The target was a discoidin domain-containing protein.

Target sequence: MRLFPSSLPHIWNASRPLACLIPLLGFTMSAEAGNCDRIHYGTELVDDVTYCASSILPNSRVATYRPGNLEGWGLSKAHRAWCEGAYGSGEGEWVAMQVRPGTRIRKIMFLNGYQKSNKSYRENARARDITIETDQGARFSHRLDDRPGVQEVYLGGWHDVQTLRVYIETIYPGSRYDDLCLSGMALDFEDLRDFEYQQQ

Starting nanobody sequence: EVQLQESGGGLVQAGGSLRLSCAASGSVSSMLAVGWYRQAPGKQREVVAVIGWFGLILYVDSVKGRFTISRDNAKNTVYLQMNSLKPEDTAVYYCNVEVWDDEVYEEWGKGTLVTVSS

Co-folded model of the target and the binder:
Amino acid sequence: MRLFPSSLPHIWNASRPLACLIPLLGFTMSAEAGNCDRIHYGTELVDDVTYCASSILPNSRVATYRPGNLEGWGLSKAHRAWCEGAYGSGEGEWVAMQVRPGTRIRKIMFLNGYQKSNKSYRENARARDITIETDQGARFSHRLDDRPGVQEVYLGGWHDVQTLRVYIETIYPGSRYDDLCLSGMALDFEDLRDFEYQQQ
Amino acid sequence: EVQLQESGGGLVQAGGSLRLSCAASGSVSSMLAVGWYRQAPGKQREVVAVIGWFGLILYVDSVKGRFTISRDNAKNTVYLQMNSLKPEDTAVYYCNVEVWDDEVYEEWGKGTLVTVSS
Repeated sequence: MRLFPSSLPHIWNASRPLACLIPLLGFTMSAEAGNCDRIHYGTELVDDVTYCASSILPNSRVATYRPGNLEGWGLSKAHRAWCEGAYGSGEGEWVAMQVRPGTRIRKIMFLNGYQKSNKSYRENARARDITIETDQGARFSHRLDDRPGVQEVYLGGWHDVQTLRVYIETIYPGSRYDDLCLSGMALDFEDLRDFEYQQQ
Repeated sequence: EVQLQESGGGLVQAGGSLRLSCAASGSVSSMLAVGWYRQAPGKQREVVAVIGWFGLILYVDSVKGRFTISRDNAKNTVYLQMNSLKPEDTAVYYCNVEVWDDEVYEEWGKGTLVTVSS
């Protein structure tokens, strides 16, 4: 397994040690090891989330576009989005999350496009039609709105998930750049806490 | 533009409690993330607690179980409830927000001093 860091701040901590053997997400062993970032949360319900992507836009002078940026703006103030690094406008690209420990979810939260500014949002491509696929074989299609802000995507009930993957099927074209970006893809931590309260 | 004002600091004995408030004024309907940071004498400013855009709440390990961050969007106010205070919690506490106004901006409060005596 790509080693899991490290004593770094919990924002994009991806090293060390342990040992560990991987969980066998198929993509981690067959995909480039450098295309994943592990974010350590250490909450009661979620230890970490590992974000992986099919490709990554090379760094600019001022930013990185790695999949760990999908955890959202509140934790990673220096980095605002994942952007794909392939030719074309991002159709066929994917991002994934691996949640440790596995959990039960009913929705995924998205920040579409490059939400650094209204300009960056419009200039880069945004996702339109997506397919969400879980490690349990569940599959969902959804059309994201072409707007900044948070969008909730419901999965038609609660699903056990250790890993899910989101495929970008179609896009809203950018006014200037071909790159597809997402600024967030995350669990709703309040929803998870509320679910656990109801089980008591 | 957003302006932040902290309040609630002061002197308290170890084991005591304080509640910090951070009132935001201006165009505050777009606060994306909110947090509390602190700076002790001679040290760098460090994160204490953050509420992220998706509702993720994170605490630095030294305050877990003792401090609680919350927000009241109707009042545009961020809170930090500090319980079981220790002398090592002595610092100037700063409110920080990420605000959307055509782009993301970071704003800081002026700080409020918390002193915990032994």

All structures and binding outcomes here were predicted by computation, not measured.

The first candidate swapped the binder's Leu56 to Ile and Leu58 to Ala, both in CDR2. Each leucine had rested against the target's Tyr41 and Leu75, and Leu56 also reached Phe189. The pair was predicted to weaken binding, so the starting design remained the current lead. The binder shifted, Ile56 found no lasting partner, and Ala58 kept only target Leu75. Lost hydrophobic packing on Tyr41 probably contributed.

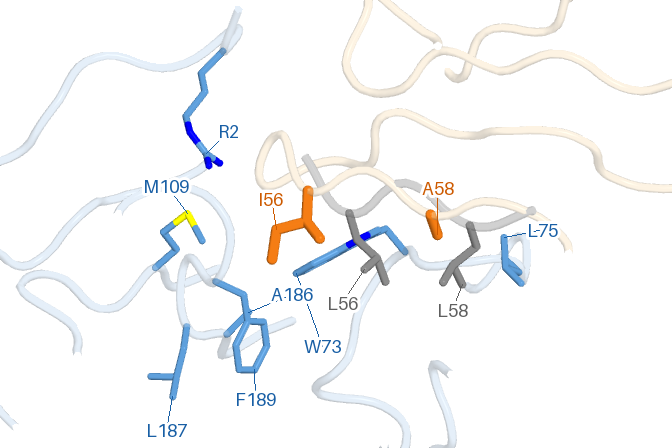
Leu56 to Ile and Leu58 to Ala (old side chains gray, new ones orange), with target residues including Trp73, Leu75 and Phe189 in blue. Throughout, dashed lines are the polar contacts of just the one model drawn; the text counts only contacts that most of the models share.

The next candidate combined Leu32 to Ala in CDR1, Leu56 to Thr, and Trp100 to Phe in CDR3. On the target, Leu32 had grazed Trp73, Leu56 had met Tyr41, Leu75 and Phe189, and Trp100 had lain against Trp73, Gln115 and Ser117. Predicted binding was essentially unchanged, and the swaps were not kept. In a shifted pose, Phe100 met target Asn118, while Thr56 and Leu58 reached target Trp73 as other binder residues left it. Gains and losses may have balanced.

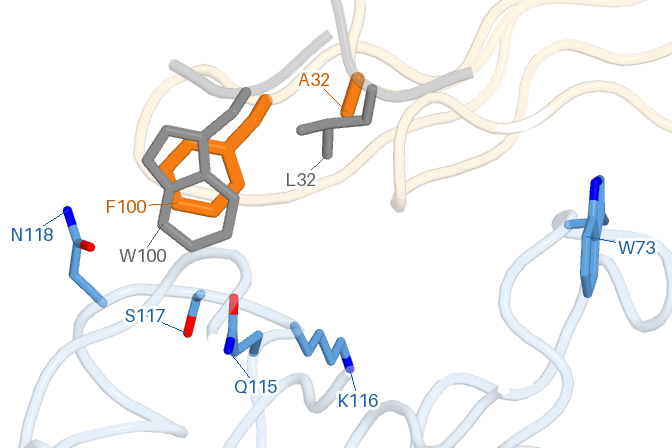
Trp100 to Phe and Leu32 to Ala, with target Trp73, Gln115, Ser117 and Asn118.

Ala33 to Asn in CDR1 came with Asp102 to Gln in CDR3. Ala33 had only brushed target Gly74, while Asp102 had hydrogen-bonded to target Asn118 through both backbone and side chain. This candidate was predicted to bind more tightly and became the current lead. Asn33 lay against target Trp73, and Gln102 kept just the backbone bond. As the binder moved, its Trp53 left Trp73 for target Gly72 and Met109 and hydrogen-bonded to the Glu71 backbone. That reseating may explain the gain, though neither swap was tested alone.

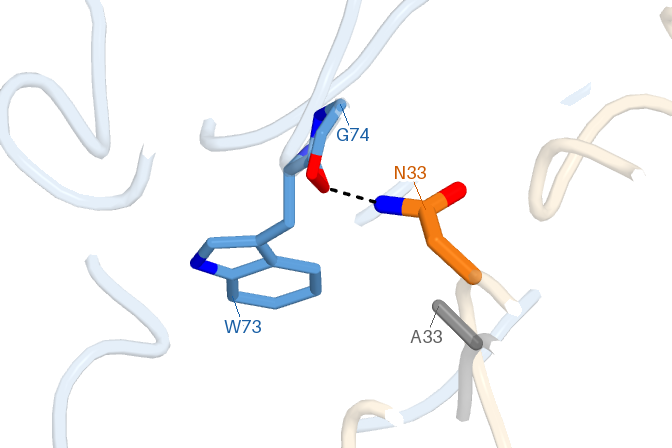
Ala33 to Asn beside target Trp73 and Gly74.

Within CDR2, Gly52 to Leu was paired with Ile57 to Thr. Gly52 had no stable partner, and Ile57 had leaned on target Arg193. Predicted binding improved, and both swaps were carried forward. Leu52 reached target Trp73, Thr57 only skimmed target Thr43 and Arg193, and the repositioned binder set Leu58 against target Tyr41 and Trp73. A hydrophobic side chain where there had been none plausibly helped bury the target's tryptophan.

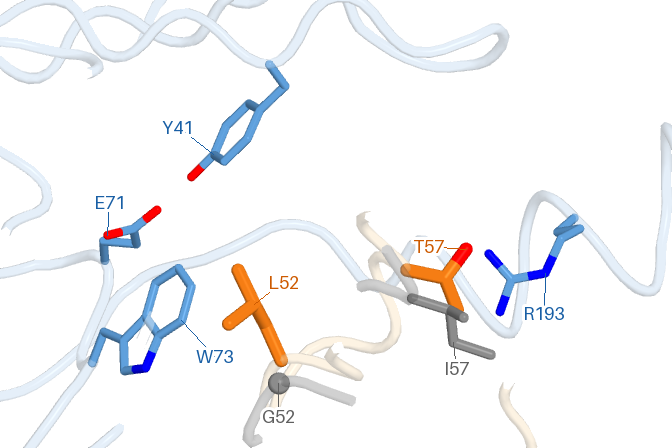
Gly52 to Leu and Ile57 to Thr, with target Tyr41, Glu71, Trp73 and Arg193.

Another candidate changed Trp53 to Leu in CDR2 and Tyr105 to Met in CDR3. Trp53 had nestled among target Gly72, Met109, Phe110, Leu111, Val150, Gly184, Met185 and Ala186 while bonding to the Glu71 backbone; Tyr105 had no persistent contact. The candidate fell far behind in the prediction and was dropped. Leu53 reached only target Trp73, Leu111 and Val150, and Met105 engaged nothing. Leucine was probably too small for this largely hydrophobic pocket, and its side chain could not donate a hydrogen bond.

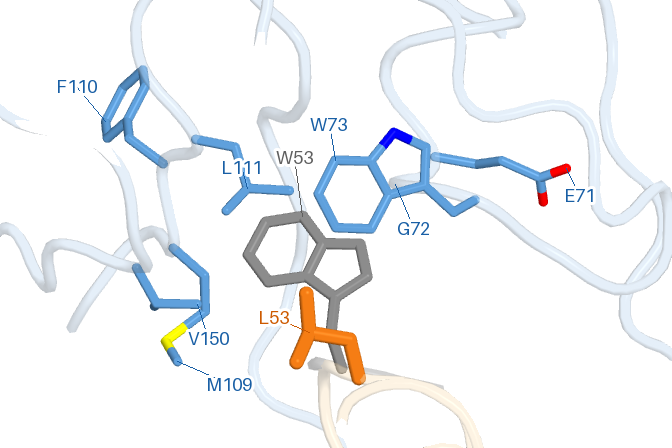
Trp53 to Leu among target Glu71, Trp73, Met109, Leu111 and Val150.

Trp53 to Phe was then tried with Asn33 to His and Trp100 to Leu. Trp53 had filled its pocket, Asn33 had touched target Trp73 and bonded to the Gly72 backbone, and Trp100 had covered target Gln115, Ser117, Asn118 and Pro148. Predicted binding was sharply reduced, and the current lead stood. His33 preserved the bond to Gly72, but Phe53 reached less of the pocket and lost the Glu71 bond, while Leu100 retained only Gln115. An aromatic ring alone may not have sufficed at position 53, although the other swaps could share the blame.

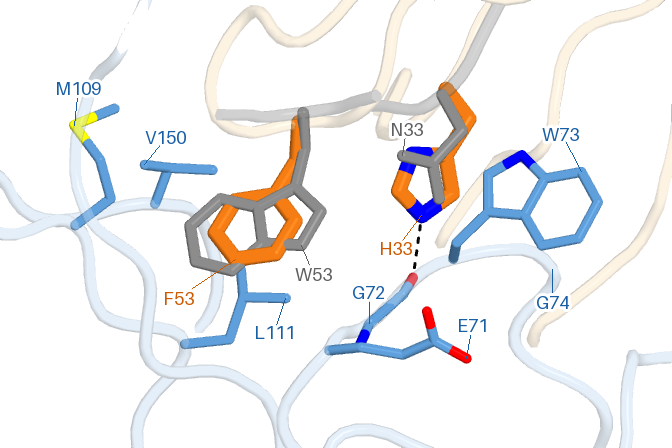
Trp53 to Phe and Asn33 to His, with target Glu71, Gly72, Trp73 and Met109.

Trp53 to Leu was also combined with Phe54 to Val. Next to the pocket-bound Trp53, Phe54 had contacted target Glu71, Ala186 and Phe189, with a backbone hydrogen bond to Phe189. This candidate underperformed badly in silico and was set aside. Leu53 touched only target Leu111 and Val150; Val54 kept the backbone bond and met target Met109 and Phe189. Shrinking adjacent aromatics likely left the hydrophobic surface poorly covered.

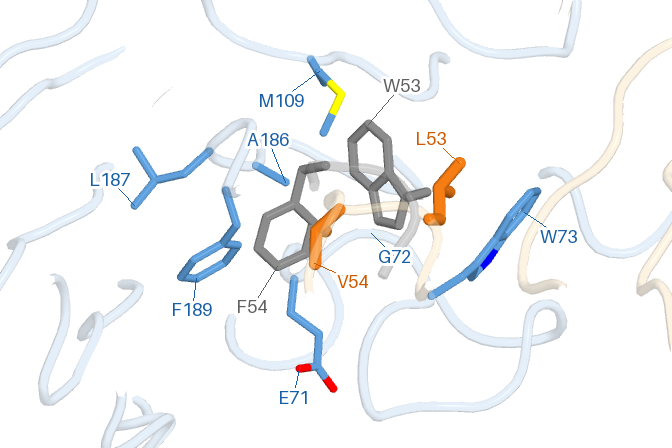
Trp53 to Leu and Phe54 to Val near target Glu71, Met109, Ala186 and Phe189.

The following candidate carried Gly55 to Asp and Tyr59 to Arg in CDR2, plus Tyr105 to Leu. The Gly55 backbone had hydrogen-bonded to target Arg193, and neither tyrosine had a steady partner. It came out ahead in the prediction and became the current lead. Asp55 sat near target Asp188, a normally repulsive pairing, and Arg59 and Leu105 made no lasting contact, so the new side chains did not explain the gain. Indirect changes may have helped: binder Val47 reached target Phe4, Thr57 formed a backbone hydrogen bond to target Glu190, and Phe54 gained target Met109, though it lost its bond to Phe189.

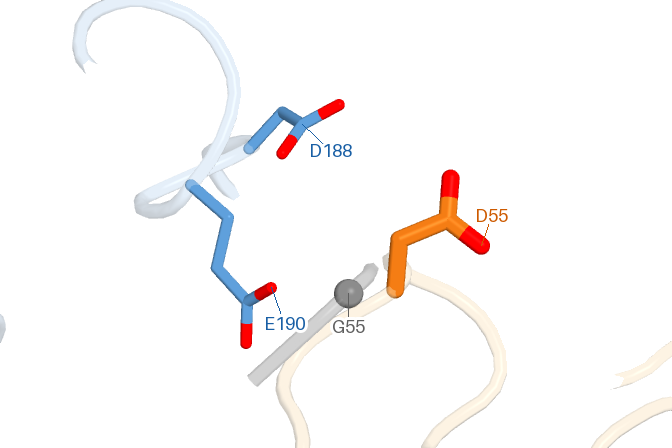
Gly55 to Asp near target Asp188 and Glu190.

Leu58 to Val was tested alongside Glu103 to Ala in CDR3. Leu58 had spanned target Tyr41 and Trp73, while Glu103 had formed a salt bridge with target Lys77 and touched Ser117. The candidate was predicted to bind more weakly and was not adopted. Val58 made only glancing contacts, and Ala103 kept just Ser117. Shorter reach and lost charge were both plausible costs, even though binder Glu106 took over the bridge to Lys77.

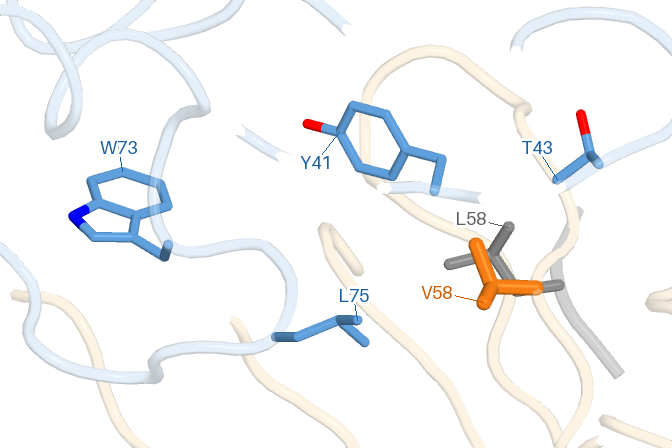
Leu58 to Val, with target Tyr41, Thr43, Trp73 and Leu75.

Next came Asn33 to Ile with Leu56 to Lys. Asn33 had engaged the target's Gly72 backbone and Trp73, and Leu56 had rested on target Tyr41 and Val46. Predicted binding dropped steeply, leaving the current lead in place. In the altered pose, Ile33 scarcely reached Gly72 and Lys56 lay against target Glu190. Isoleucine's inability to make a side-chain hydrogen bond probably mattered, as may the charge introduced at a hydrophobic contact.

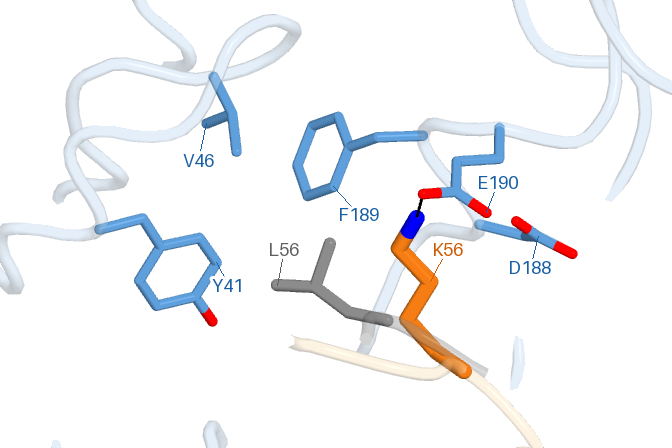
Leu56 to Lys, with target Tyr41, Val46 and Glu190.

Phe54 to Ala was joined by Glu98 to Ala in CDR3. Phe54 had pressed against target Glu71, Met109, Ala186 and Phe189, and Glu98 had formed a salt bridge with target Arg80. The swaps were predicted to weaken binding greatly and were discarded. The binder shifted, with Ala54 retaining only Met109 and Ala98 holding nothing. Removing aromatic packing and a charge pair together likely accounted for the loss.

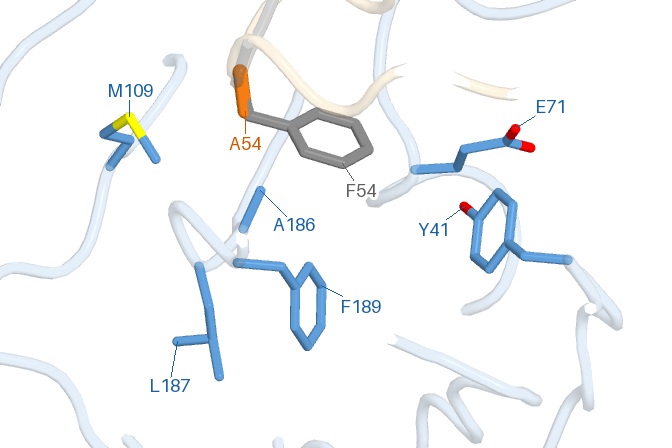
Phe54 to Ala among target Glu71, Met109, Ala186 and Phe189.

A further candidate swapped Leu52 to Arg and Glu98 to Val, replacing residues that had contacted target Trp73 and Arg80, respectively. It underperformed the current lead in silico and was not kept. Arg52 formed a salt bridge with target Glu71, and Val98 settled against target Trp73 and Ala78. These contacts apparently did not repay the loss of the leucine's packing and the Arg80 bridge.

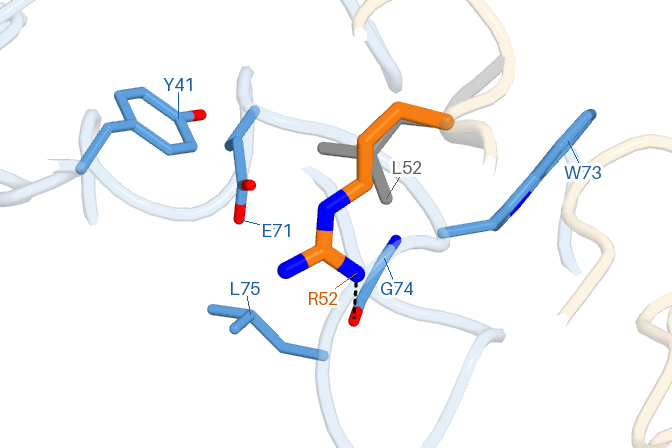
Leu52 to Arg beside target Tyr41, Glu71 and Trp73.

Glu98 to Val was also paired with Asp55 to Gly, which restored a starting residue. Glu98 had bridged to target Arg80, and Asp55 had sat near the like-charged target Asp188. Predicted binding was reduced, so the current lead held. Gly55 brushed target Glu190 and Val98 met target Trp73, but binder Val50 and Leu52 lost that tryptophan. Any relief of repulsion seemed outweighed, perhaps by the missing salt bridge.

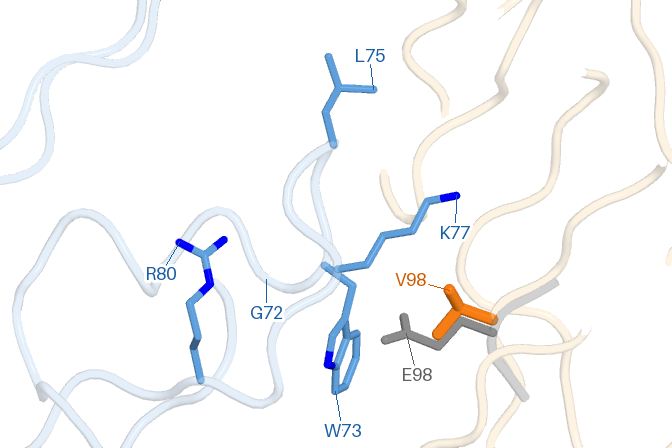
Glu98 to Val, with target Trp73, Lys77 and Arg80.

Trp53 to Gln and Leu58 to Asn placed amides in CDR2. Trp53 had occupied the pocket around target Met109 and Leu111, and Leu58 had touched target Tyr41 and Trp73. This candidate was predicted to bind far more weakly and was rejected. Gln53 made no stable contact, Asn58 kept only Trp73, and binder Phe54 moved onto target Leu111 and Val150. The smaller, polar side chains were presumably poor matches for these hydrophobic surfaces.

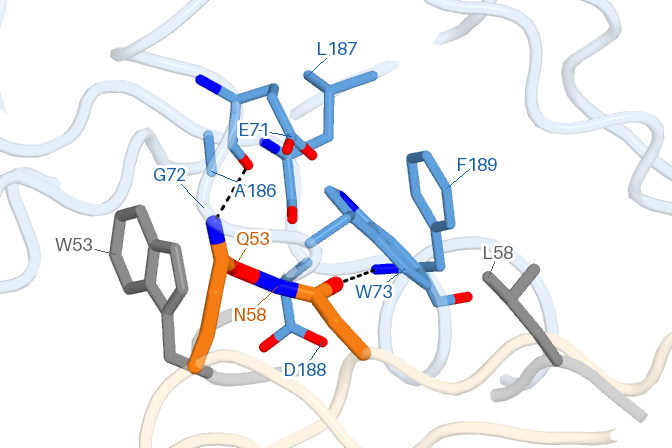
Trp53 to Gln and Leu58 to Asn, with target Glu71, Gly72, Trp73 and Ala186.

Leu58 to Ile was tried with Gln102 to Asp. Leu58 had lain across target Tyr41 and Trp73, and Gln102 had shared a backbone hydrogen bond with target Asn118. The candidate came out behind in the prediction and was not retained. Asp102 added a side-chain bond to Asn118, but Ile58 lost Trp73. Since isoleucine matches leucine in size, branching nearer the backbone may have spoiled the fit, though a cost from Asp102 could not be excluded.

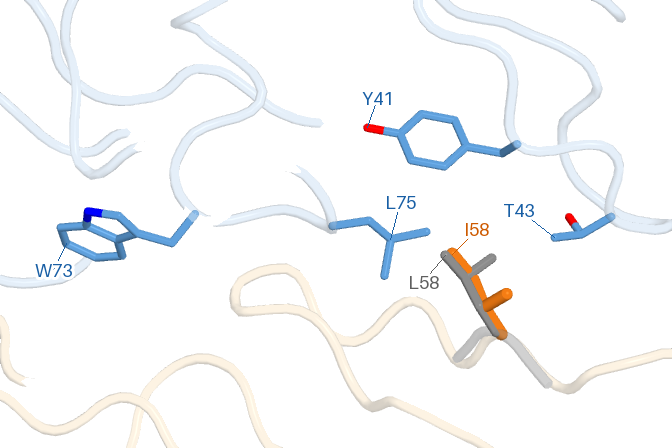
Leu58 to Ile beside target Tyr41, Thr43, Trp73 and Leu75.

The best design overall carried Ala33 to Asn, Gly52 to Leu, Gly55 to Asp, Ile57 to Thr, Tyr59 to Arg, Asp102 to Gln and Tyr105 to Leu. It was predicted to bind far more tightly than the starting nanobody, with a confidently modeled interface.

Final sequence: EVQLQESGGGLVQAGGSLRLSCAASGSVSSMLNVGWYRQAPGKQREVVAVILWFDLTLRVDSVKGRFTISRDNAKNTVYLQMNSLKPEDTAVYYCNVEVWDQEVLEEWGKGTLVTVSS

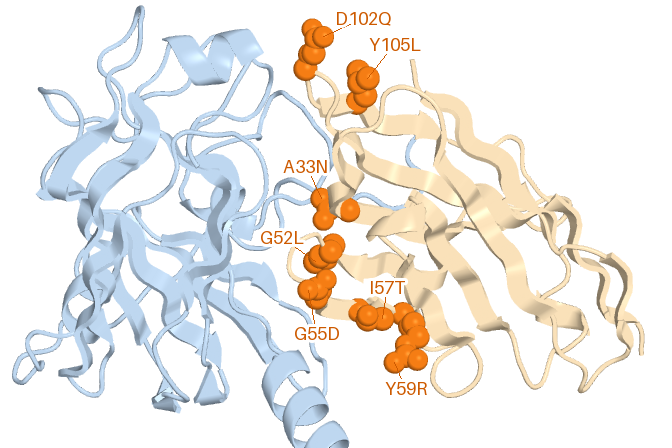
The final complex, with the target pale blue, the binder pale orange and the side chains that differ from the start as orange spheres.

The predictions favored an interface centered on the binder's CDR2. Position 53 suited tryptophan, which filled the pocket around target Met109, Leu111 and Val150 while bonding to the Glu71 backbone. Beside it, an aromatic Phe54 covered target Ala186 and Phe189. Leucines at 52, 56 and 58 covered the patch formed by target Tyr41, Val46 and Trp73, and a polar Asn33 bonded to the target's Gly72 backbone. In CDR3, the favored design set acidic Glu98 and Glu103 against target Arg80 and Lys77, laid Trp100 along target Gln115 to Ser117, and made backbone bonds from Gln102 and Val104 to target Asn118 and Lys116.

Candidates fared worse in the predictions when they shrank binder positions 53 or 54, replaced Leu58 even with its isomer, removed the acid at 98, or put a positive charge at 52 or 56. Because swaps always came in groups, these preferences remained inferences, best supported at Trp53, Leu58 and Glu98, where several candidates agreed.